Reading an antibody interface with a DUF2442 domain-containing protein

The target is a bacterial DUF2442 domain-containing protein: MIPATINITAAEQVGDYALRLSFDDGTVQTVDFKPFLSLSRHPAIRAYLEPERFAGFSIEYGELVWGDYDLCFPIADLYRNRLMSDTELEAAA

The starting antibody Fv, with each chain numbered sequentially, is: VH: EVQLVQSGAEVKKPGASVKVSCKASGYTFRKYPIHWVRQAPGQGLEWIGYIRALFDRITYRRKFQGRVTMTADTSTSTVYMELSSLRSEDTAVYYCARQLRRGAGFAYWGQGTLVTVSS VL: DVQVTQSPSSLSASVGDRVTITCRSSQSNSNPKEIETFSWYLHKPGKAPQLLIYEASTRASGVPDRFSGSGSGTDFTLTISSLQPEDFATYYCQQEFGNIDTFGQGTKVEIK

Backbone model:
Amino acid sequence: MIPATINITAAEQVGDYALRLSFDDGTVQTVDFKPFLSLSRHPAIRAYLEPERFAGFSIEYGELVWGDYDLCFPIADLYRNRLMSDTELEAAA
Amino acid sequence: EVQLVQSGAEVKKPGASVKVSCKASGYTFRKYPIHWVRQAPGQGLEWIGYIRALFDRITYRRKFQGRVTMTADTSTSTVYMELSSLRSEDTAVYYCARQLRRGAGFAYWGQGTLVTVSS
Amino acid sequence: DVQVTQSPSSLSASVGDRVTITCRSSQSNSNPKEIETFSWYLHKPGKAPQLLIYEASTRASGVPDRFSGSGSGTDFTLTISSLQPEDFATYYCQQEFGNIDTFGQGTKVEIK
Repeated sequence: MIPATINITAAEQVGDYALRLSFDDGTVQTVDFKPFLSLSRHPAIRAYLEPERFAGFSIEYGELVWGDYDLCFPIADLYRNRLMSDTELEAAA
Repeated sequence: EVQLVQSGAEVKKPGASVKVSCKASGYTFRKYPIHWVRQAPGQGLEWIGYIRALFDRITYRRKFQGRVTMTADTSTSTVYMELSSLRSEDTAVYYCARQLRRGAGFAYWGQGTLVTVSS
Repeated sequence: DVQVTQSPSSLSASVGDRVTITCRSSQSNSNPKEIETFSWYLHKPGKAPQLLIYEASTRASGVPDRFSGSGSGTDFTLTISSLQPEDFATYYCQQEFGNIDTFGQGTKVEIK
């Protein structure tokens, strides 16, 4: 089990919708956001398929954030590289 | 309009705990962080930590780690800060403040809660 | 941890004076895609702090244009171009860096 408190320390865009995330325990994950964004039914989320909006990510207090906290993900999902859980995939469908 | 309304003044003995509340209104409560800042008599502003109810994100300044607990009640749009093992140097006015985004500073503050720790 | 050193600790000034307060951070938060996460506050006893400047140089809503902020990297300045009676207060800078916020120790601006 991973530490109860985990933070993102750096993020680098490495693909059209892929970020390499560094965590404070030394873990690195390359997360592809394209499936989540493409399958979402919410227009506000799908807006991040625009390349300039996607590139506007930042790290806020250990979280990956777009906009004024407009798009965020649970850190456990990013840490385990599991954005597309069964529940999320069913909601996106 | 964004408003933050805090609980009333408290008087505590050394070794006790205090729990200060901050009720928010006028915005989407869970979405934005609430920060806690204090000022002891004759001292400057001191950041304690923050909580963002969405995804249960909490960070404390190292000095307070182990003595402070922040919680949120989404049903009442209220954040709580509990400080335990109180000492006289914990006497201060405690403020909550809301941040819109990184770099935007804190435009909205609660009115402050005086916590007095005396024997 | 980040250190934010504010100077001077206090100053005496008259109405109409130009006042300059500086802060230096031990860590730069600058990179090509990041904004300056640096803010300035005014604080009077019995009141909540008031945001004056955010993002190093952006004036907060309702703040008079005599207040201006500048700087980047590690060095930041608040300027009050013509001090008014209501400006006698303590001023704080603040930097967001990593997972924490750090305030400067404050500058008390007193009437001469």

Nothing here is measured at the bench; all structures and binding effects are computed predictions.

Q: Heavy-chain P33 and R52 both rest against target Y69, and R52 forms a salt bridge with target E63. Is heavy-chain P33W with R52S worth making?

A: Probably not; binding is predicted to fall sharply. The mutant has no reliable modelled pose, so its contacts are unknown. Serine cannot keep the salt bridge and tryptophan may crowd target Y69, but the two effects cannot be separated.

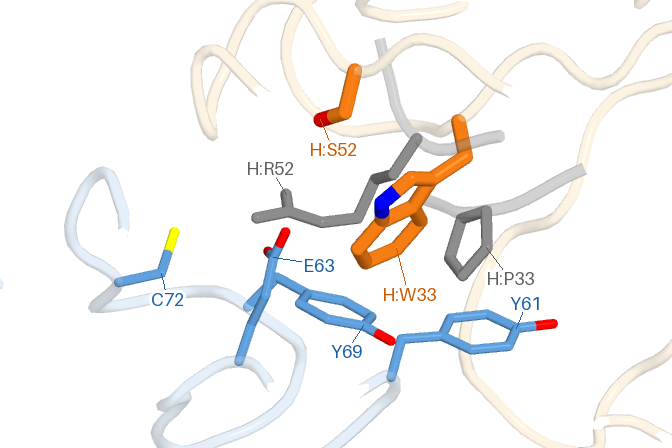
Heavy-chain P33W and R52S near target Y61, E63, Y69 and C72, with old side chains gray, new ones orange and target residues blue. Only one of the repeated predictions is pictured each time, with dashes for its possible hydrogen bonds; the description keeps to bonds found in a majority of the models.

Q: Heavy-chain K31 lies against target Y69 and makes a salt bridge with target D70. With K31F, is binding tightened or loosened?

A: Loosened, by the look of the prediction. Where the phenylalanine settles is uncertain. Lysine offers both a greasy stem and a charged tip, and a ring probably cannot make up for losing that charge.

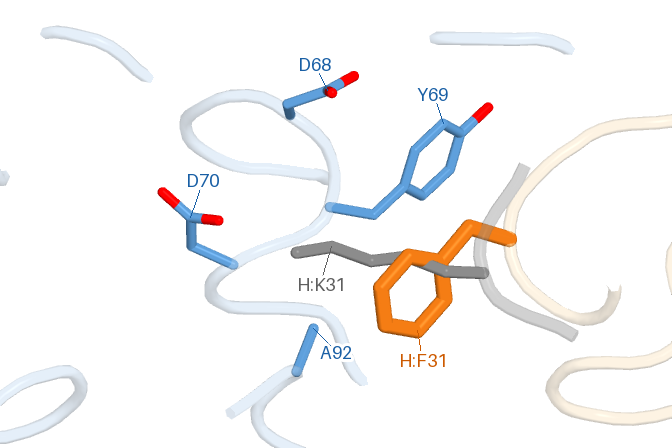
Heavy-chain K31F beside target D68, Y69 and D70.

Q: Heavy-chain R52Y, on its own, replaces the arginine that touches target E63 and Y69. Would you class it as affinity-enhancing, affinity-reducing or neutral?

A: Affinity-reducing, as computed. No dependable pose emerges. Tyrosine could in principle lie against target Y69 but cannot balance the charge on E63, which suggests that the salt bridge matters.

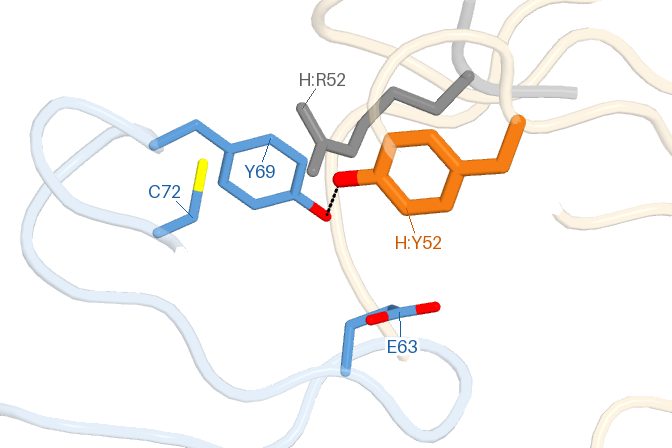
Heavy-chain R52Y with target E63, Y69 and C72.

Q: Light-chain N99 touches target Y61 and hydrogen-bonds to the backbone of target G62, while heavy-chain R52 pairs with target E63. Is light-chain N99F with heavy-chain R52Q an upgrade?

A: No, a predicted downgrade, with the new contacts unresolved. Glutamine is polar but uncharged, and the phenylalanine side chain cannot replace asparagine's hydrogen bond. Either loss could be responsible.

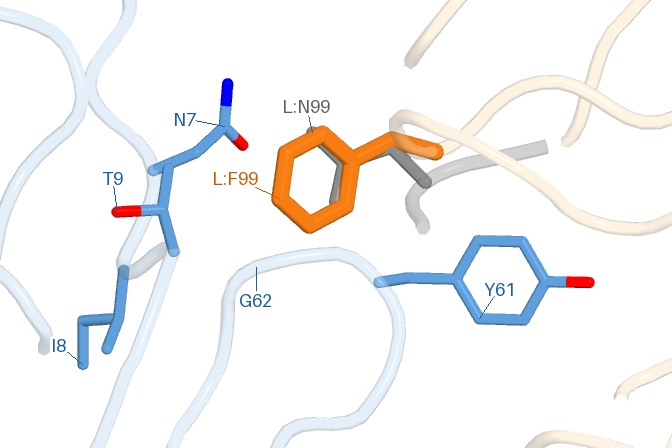
Light-chain N99F near target N7, Y61 and G62.

Q: Heavy-chain R57 hydrogen-bonds to target N7 and the backbone of target I6, and leans on target E63. Is R57L worth it?

A: Probably not; a large drop in binding is predicted. The mutant cannot be placed with confidence, but leucine is shorter and has no polar tip, so the missing hydrogen bonds are a likely cause.

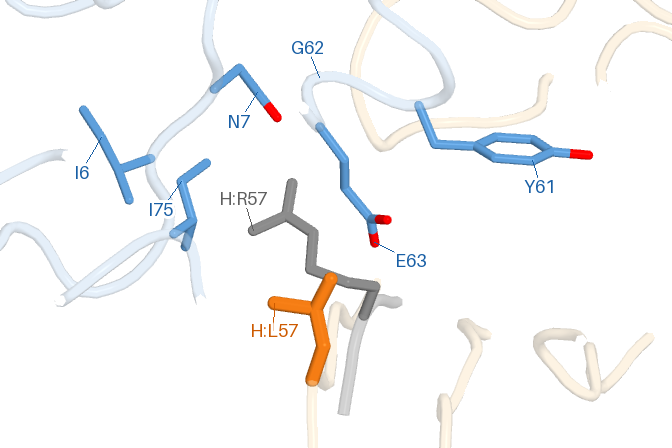
Heavy-chain R57L among target I6, N7, Y61 and E63.

Q: Heavy-chain P33 touches target Y69. Light-chain E96 touches target Y61 and sits near the like charge of target E60. Do heavy-chain P33D and light-chain E96D together tighten or loosen binding?

A: They loosen it, according to the prediction, and no trustworthy structure shows why. Aspartate at heavy-chain 33 may be unwelcome near the target's acidic D68 and D70, while the light-chain mutation shortens a side chain without removing its charge.

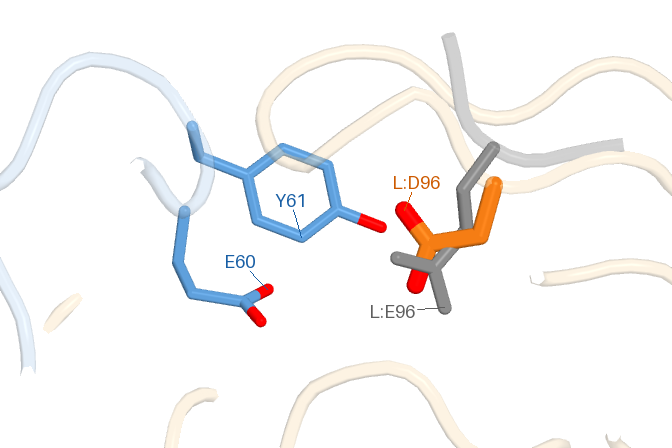
Light-chain E96D, laid onto the earlier design's pose, beside target E60 and Y61.

Q: Heavy-chain R52G removes the side chain that meets target E63 and Y69, and light-chain I100V trims one that only grazes target Y61. Is the pair affinity-enhancing, affinity-reducing or neutral?

A: It is predicted to be affinity-reducing. The binding geometry is uncertain. Losing the salt bridge would fit the result for heavy-chain R52Y, though the valine may contribute too.

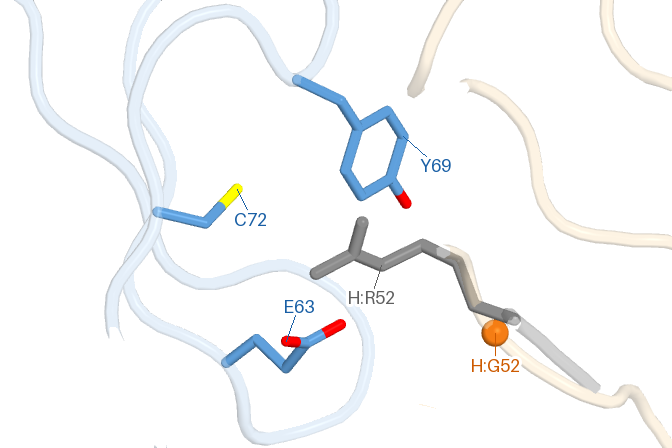
Heavy-chain R52G, laid onto the earlier design's pose, with target E63, Y69 and C72.

Q: At those same positions, one paired with target E63 and the other brushing target Y61, is heavy-chain R52N with light-chain I100E an upgrade?

A: No, a steep downgrade is expected, again without a clear pose. Asparagine lacks arginine's reach and charge, and glutamate adds negative charge facing an already acidic site. Both may count against this mutant.

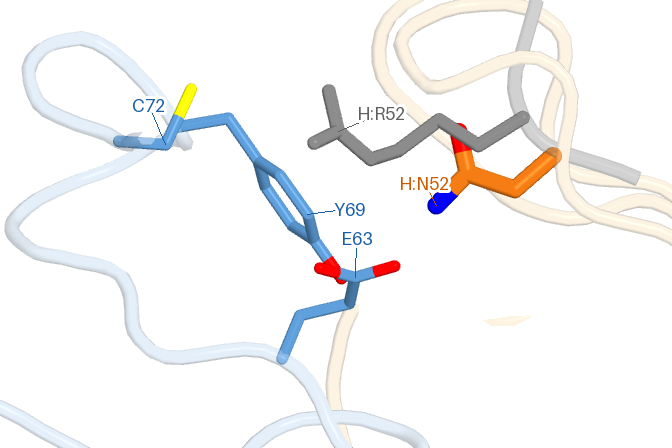
Heavy-chain R52N near target E63, Y69 and C72.

Q: Heavy-chain K31 and P33 both contact target Y69, and K31 also pairs with target D70. Is heavy-chain K31Y with P33L worth trying?

A: Probably not; weaker binding is predicted, and the contacts cannot be read reliably. As with heavy-chain K31F, a ring displaces the charge that suits target D70. The leucine's share is unknown.

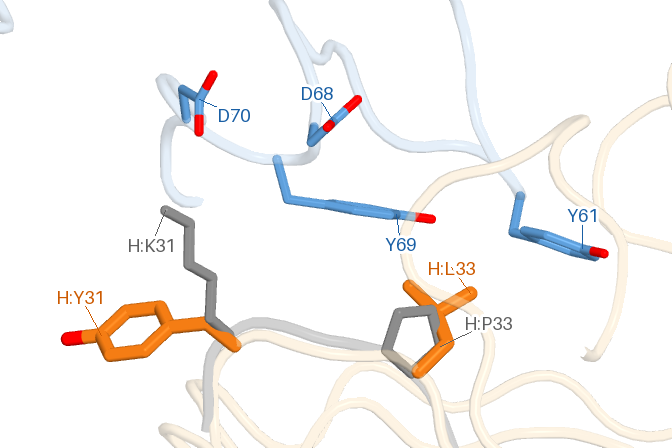
Heavy-chain K31Y and P33L, laid onto the earlier design's pose, near target Y61, D68, Y69 and D70.

Q: Heavy-chain Y50 lies against target Y61 and hydrogen-bonds to its backbone, while heavy-chain Q99 hardly reaches that residue. With Y50R and Q99F, is binding tightened or loosened?

A: Greatly tightened, by the look of the prediction, and both mutations are carried forward in the best design so far. Heavy-chain R50 still touches target Y61, without the hydrogen bond, and F99 has no stable target contact in this structure.

Elsewhere in the heavy chain, Y32 gains a hydrogen bond to target D68 and contact with target Y69, and T59 meets target Y61. Heavy-chain H35, R57 and L100 lose their packing against target Y61, E63 and D68, respectively. These contacts do not clearly explain the gain. Arginine may suit the acidic surface and phenylalanine may brace its loop, but neither is tested alone.

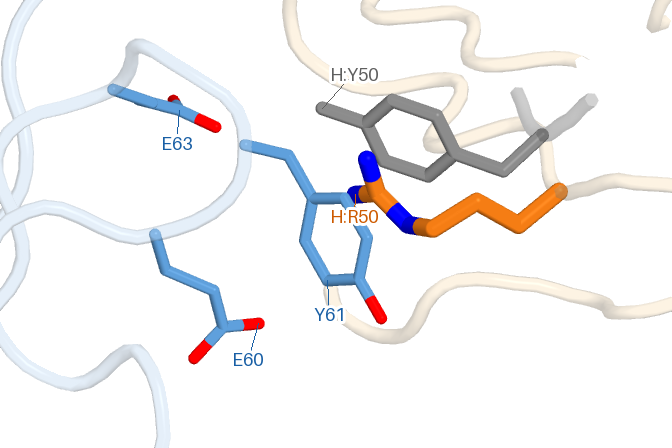
Heavy-chain Y50R with target E60, Y61 and E63.

Q: Heavy-chain F55 nestles against target C72, F73 and P74, and heavy-chain R52 still meets target E63 and Y69. How would you classify F55Y with R52L: affinity-enhancing, affinity-reducing or neutral?

A: Strongly affinity-reducing, as modelled, with no credible pose. Leucine gives up the salt bridge, and tyrosine's hydroxyl may fit poorly on a nonpolar patch, although the pair cannot show whether F55Y is harmful by itself.

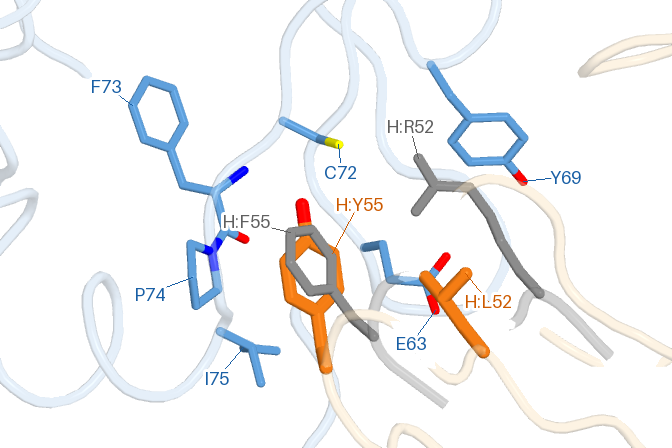
Heavy-chain F55Y and R52L near target E63, Y69, C72, F73 and P74.

Q: Light-chain E34, in the first light-chain binding loop, makes no lasting contact with the target. Is E34V an upgrade?

A: Yes, a predicted upgrade, and it joins the best design so far. The valine rests on target I59. Heavy-chain R50 gains a salt bridge to target E63, and heavy-chain H35 and R57 recover their lost packing. In exchange, heavy-chain R52 leaves target Y69, heavy-chain R102 loses a salt bridge to target E60, and light-chain E96 loses a hydrogen bond to target Y61. The benefit plausibly comes from adding a nonpolar contact while removing an acid near an acidic site.

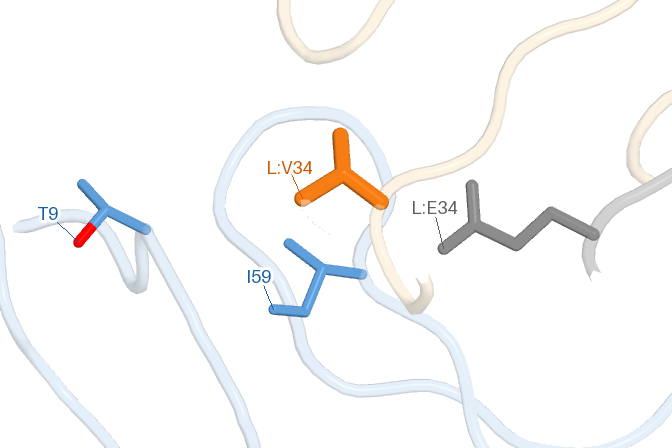
Light-chain E34V near target T9 and I59, with the old binder laid onto the new pose.

Q: Light-chain I35 touches target E60, and its backbone hydrogen-bonds to that of target I59. Is I35Y worth it?

A: Not for binding; little change is expected, so isoleucine stays. Tyrosine keeps the same contacts, and heavy-chain R102 regains its salt bridge to target E60. The position may be tolerant because either residue can supply the backbone bond.

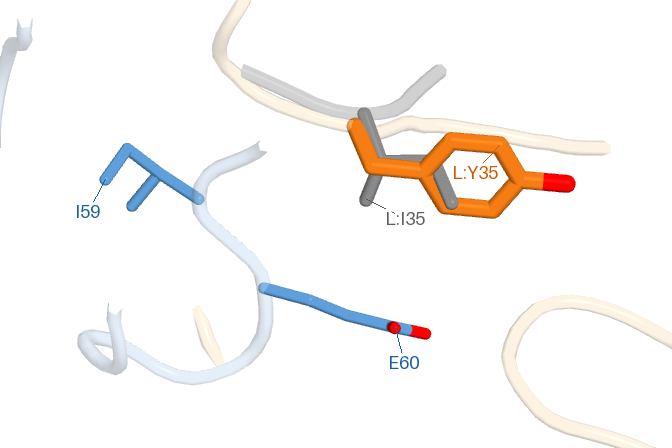
Light-chain I35Y beside target I59 and E60.

Q: Heavy-chain R57 now hydrogen-bonds to target N7 and the backbones of target I6 and Y61, and touches target E63. Does R57H tighten or loosen binding?

A: It appears to loosen it in the prediction. Histidine sits against target G62, E63 and I75, but the hydrogen bonds are gone. Together with heavy-chain R57L, this suggests that packing cannot substitute for arginine's long reach and hydrogen-donating tip.

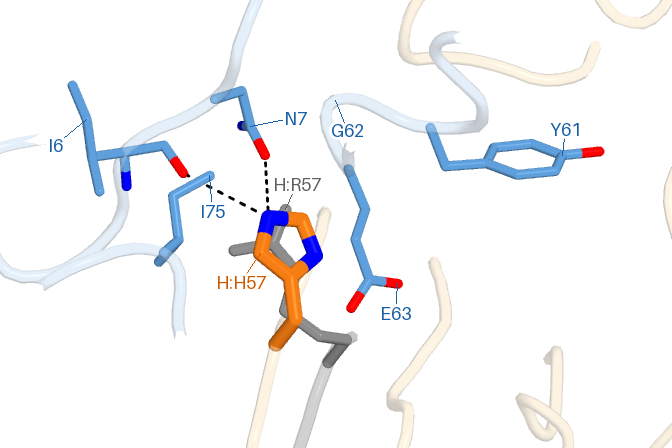
Heavy-chain R57H among target I6, N7, Y61, G62, E63 and I75.

Q: Light-chain K33 hydrogen-bonds to the backbones of target A55 and F57, lies along F57, and pairs backbone to backbone with target I59. Is K33W affinity-enhancing, affinity-reducing or neutral?

A: Affinity-reducing, the computation says. Tryptophan spreads over target A10, A11, F57 and I59 and keeps the backbone pairing, but loses the bonds to A55 and F57. Light-chain V34 also loses contact with target I59, and light-chain I35 its backbone bond there. The bulky ring probably displaces its neighbours as well as sacrificing polar contacts.

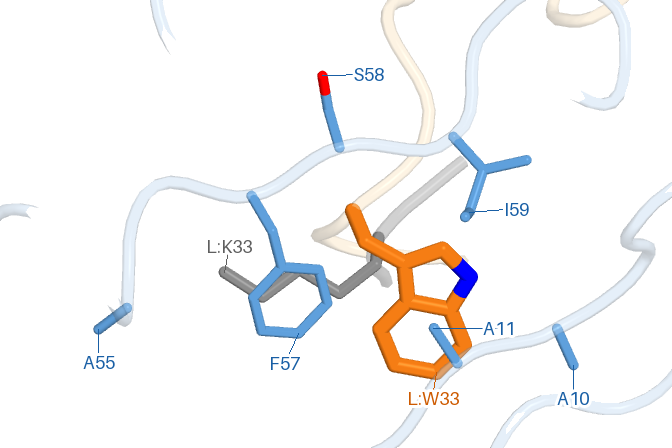
Light-chain K33W near target A10, A11, A55, F57 and I59.

Q: Heavy-chain P33 rests on target Y69, and light-chain G98 only skims target Y61. Is heavy-chain P33V with light-chain G98S an upgrade?

A: No, a computed downgrade, though both new residues keep the old contacts. Heavy-chain R50 trades its salt bridge with target E63 for a hydrogen bond to the target Y61 backbone. Heavy-chain K31 gains a bond to the target D68 backbone, and heavy-chain R52 returns to target Y69. The lost salt bridge or the loss of proline's rigidity might matter, but the contacts give no clear answer.

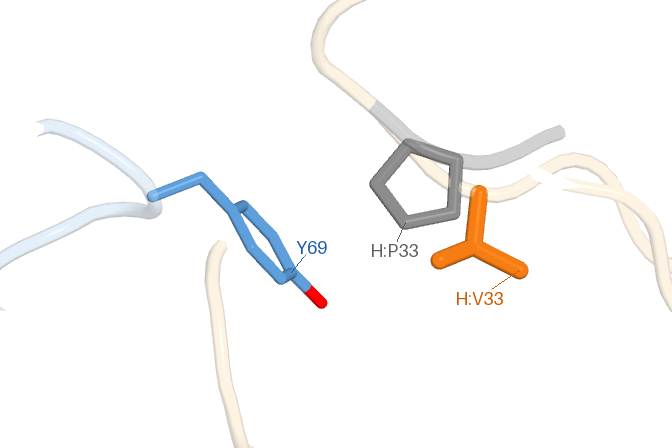
Heavy-chain P33V beside target Y69.

Q: Heavy-chain R102 touches target E60, V65 and Y69. It hydrogen-bonds to target S58 and the target G67 backbone, and through its own backbone to target D68. Is R102K worth making?

A: Probably, yes. A gain in binding is predicted, and the mutation is kept. Lysine preserves those hydrogen bonds and packs against target G67 in place of E60. Heavy-chain K31 gains a bond to the target D68 backbone, and heavy-chain R52 settles against target E63 and Y69. Heavy-chain Y32 and P33 leave target Y69, and heavy-chain R50 loses its salt bridge, so that bridge seems dispensable. Lysine's slimmer tip may fit better while keeping the charge.

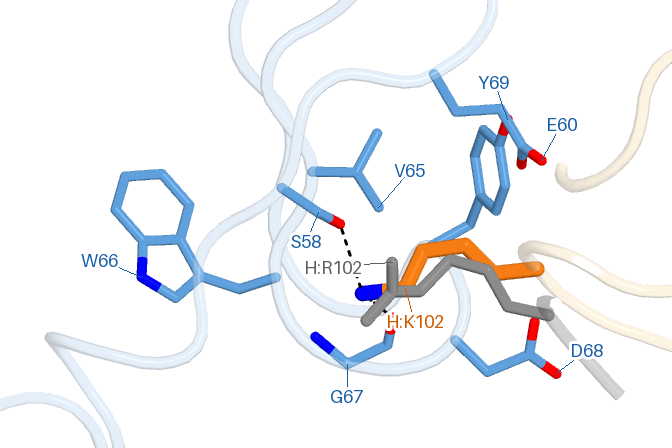
Heavy-chain R102K among target S58, E60, V65, G67, D68 and Y69.

The best design overall carries heavy-chain Y50R, Q99F and R102K with light-chain E34V. It is predicted to bind far better than the start, and its interface is modelled with confidence.

Its sequence is: VH: EVQLVQSGAEVKKPGASVKVSCKASGYTFRKYPIHWVRQAPGQGLEWIGRIRALFDRITYRRKFQGRVTMTADTSTSTVYMELSSLRSEDTAVYYCARFLRKGAGFAYWGQGTLVTVSS VL: DVQVTQSPSSLSASVGDRVTITCRSSQSNSNPKVIETFSWYLHKPGKAPQLLIYEASTRASGVPDRFSGSGSGTDFTLTISSLQPEDFATYYCQQEFGNIDTFGQGTKVEIK

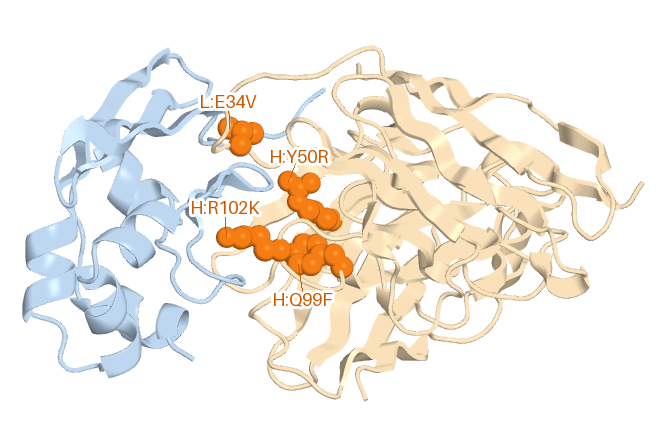
The whole final complex, with the target pale blue, the binder pale orange and the side chains that differ from the start as orange spheres.

So what does this target want? The predictions favor long, positively charged side chains along its acidic surface: heavy-chain K31 for target D70, heavy-chain R52 for target E63, and lysine over arginine at heavy-chain 102, between target S58 and G67. They also favor long hydrogen-bond donors where the target's backbone is accessible, with heavy-chain R57 reaching target I6 and Y61, and light-chain K33 reaching target A55 and F57.

Nonpolar contacts complete the modelled interface. Heavy-chain F55 covers target C72 to P74, and valine is preferred to glutamate at light-chain 34, beside target I59. Heavy-chain R50 and F99 are favored as a pair, and in the final structure F99 touches target Y61 and Y69. Target Y61 is also surrounded by heavy-chain H35 and R50 and the polar light-chain E96, N99 and D101. Light-chain 35 bonds through its backbone and accepts isoleucine or tyrosine.

The predictions argue against trading the charged anchors for aromatic or greasy residues, even when the replacement touches more of the target. Every mutant lacking heavy-chain R52 fares worse. So does every mutant lacking heavy-chain P33, although that proline is never changed alone and the case for keeping it is less certain.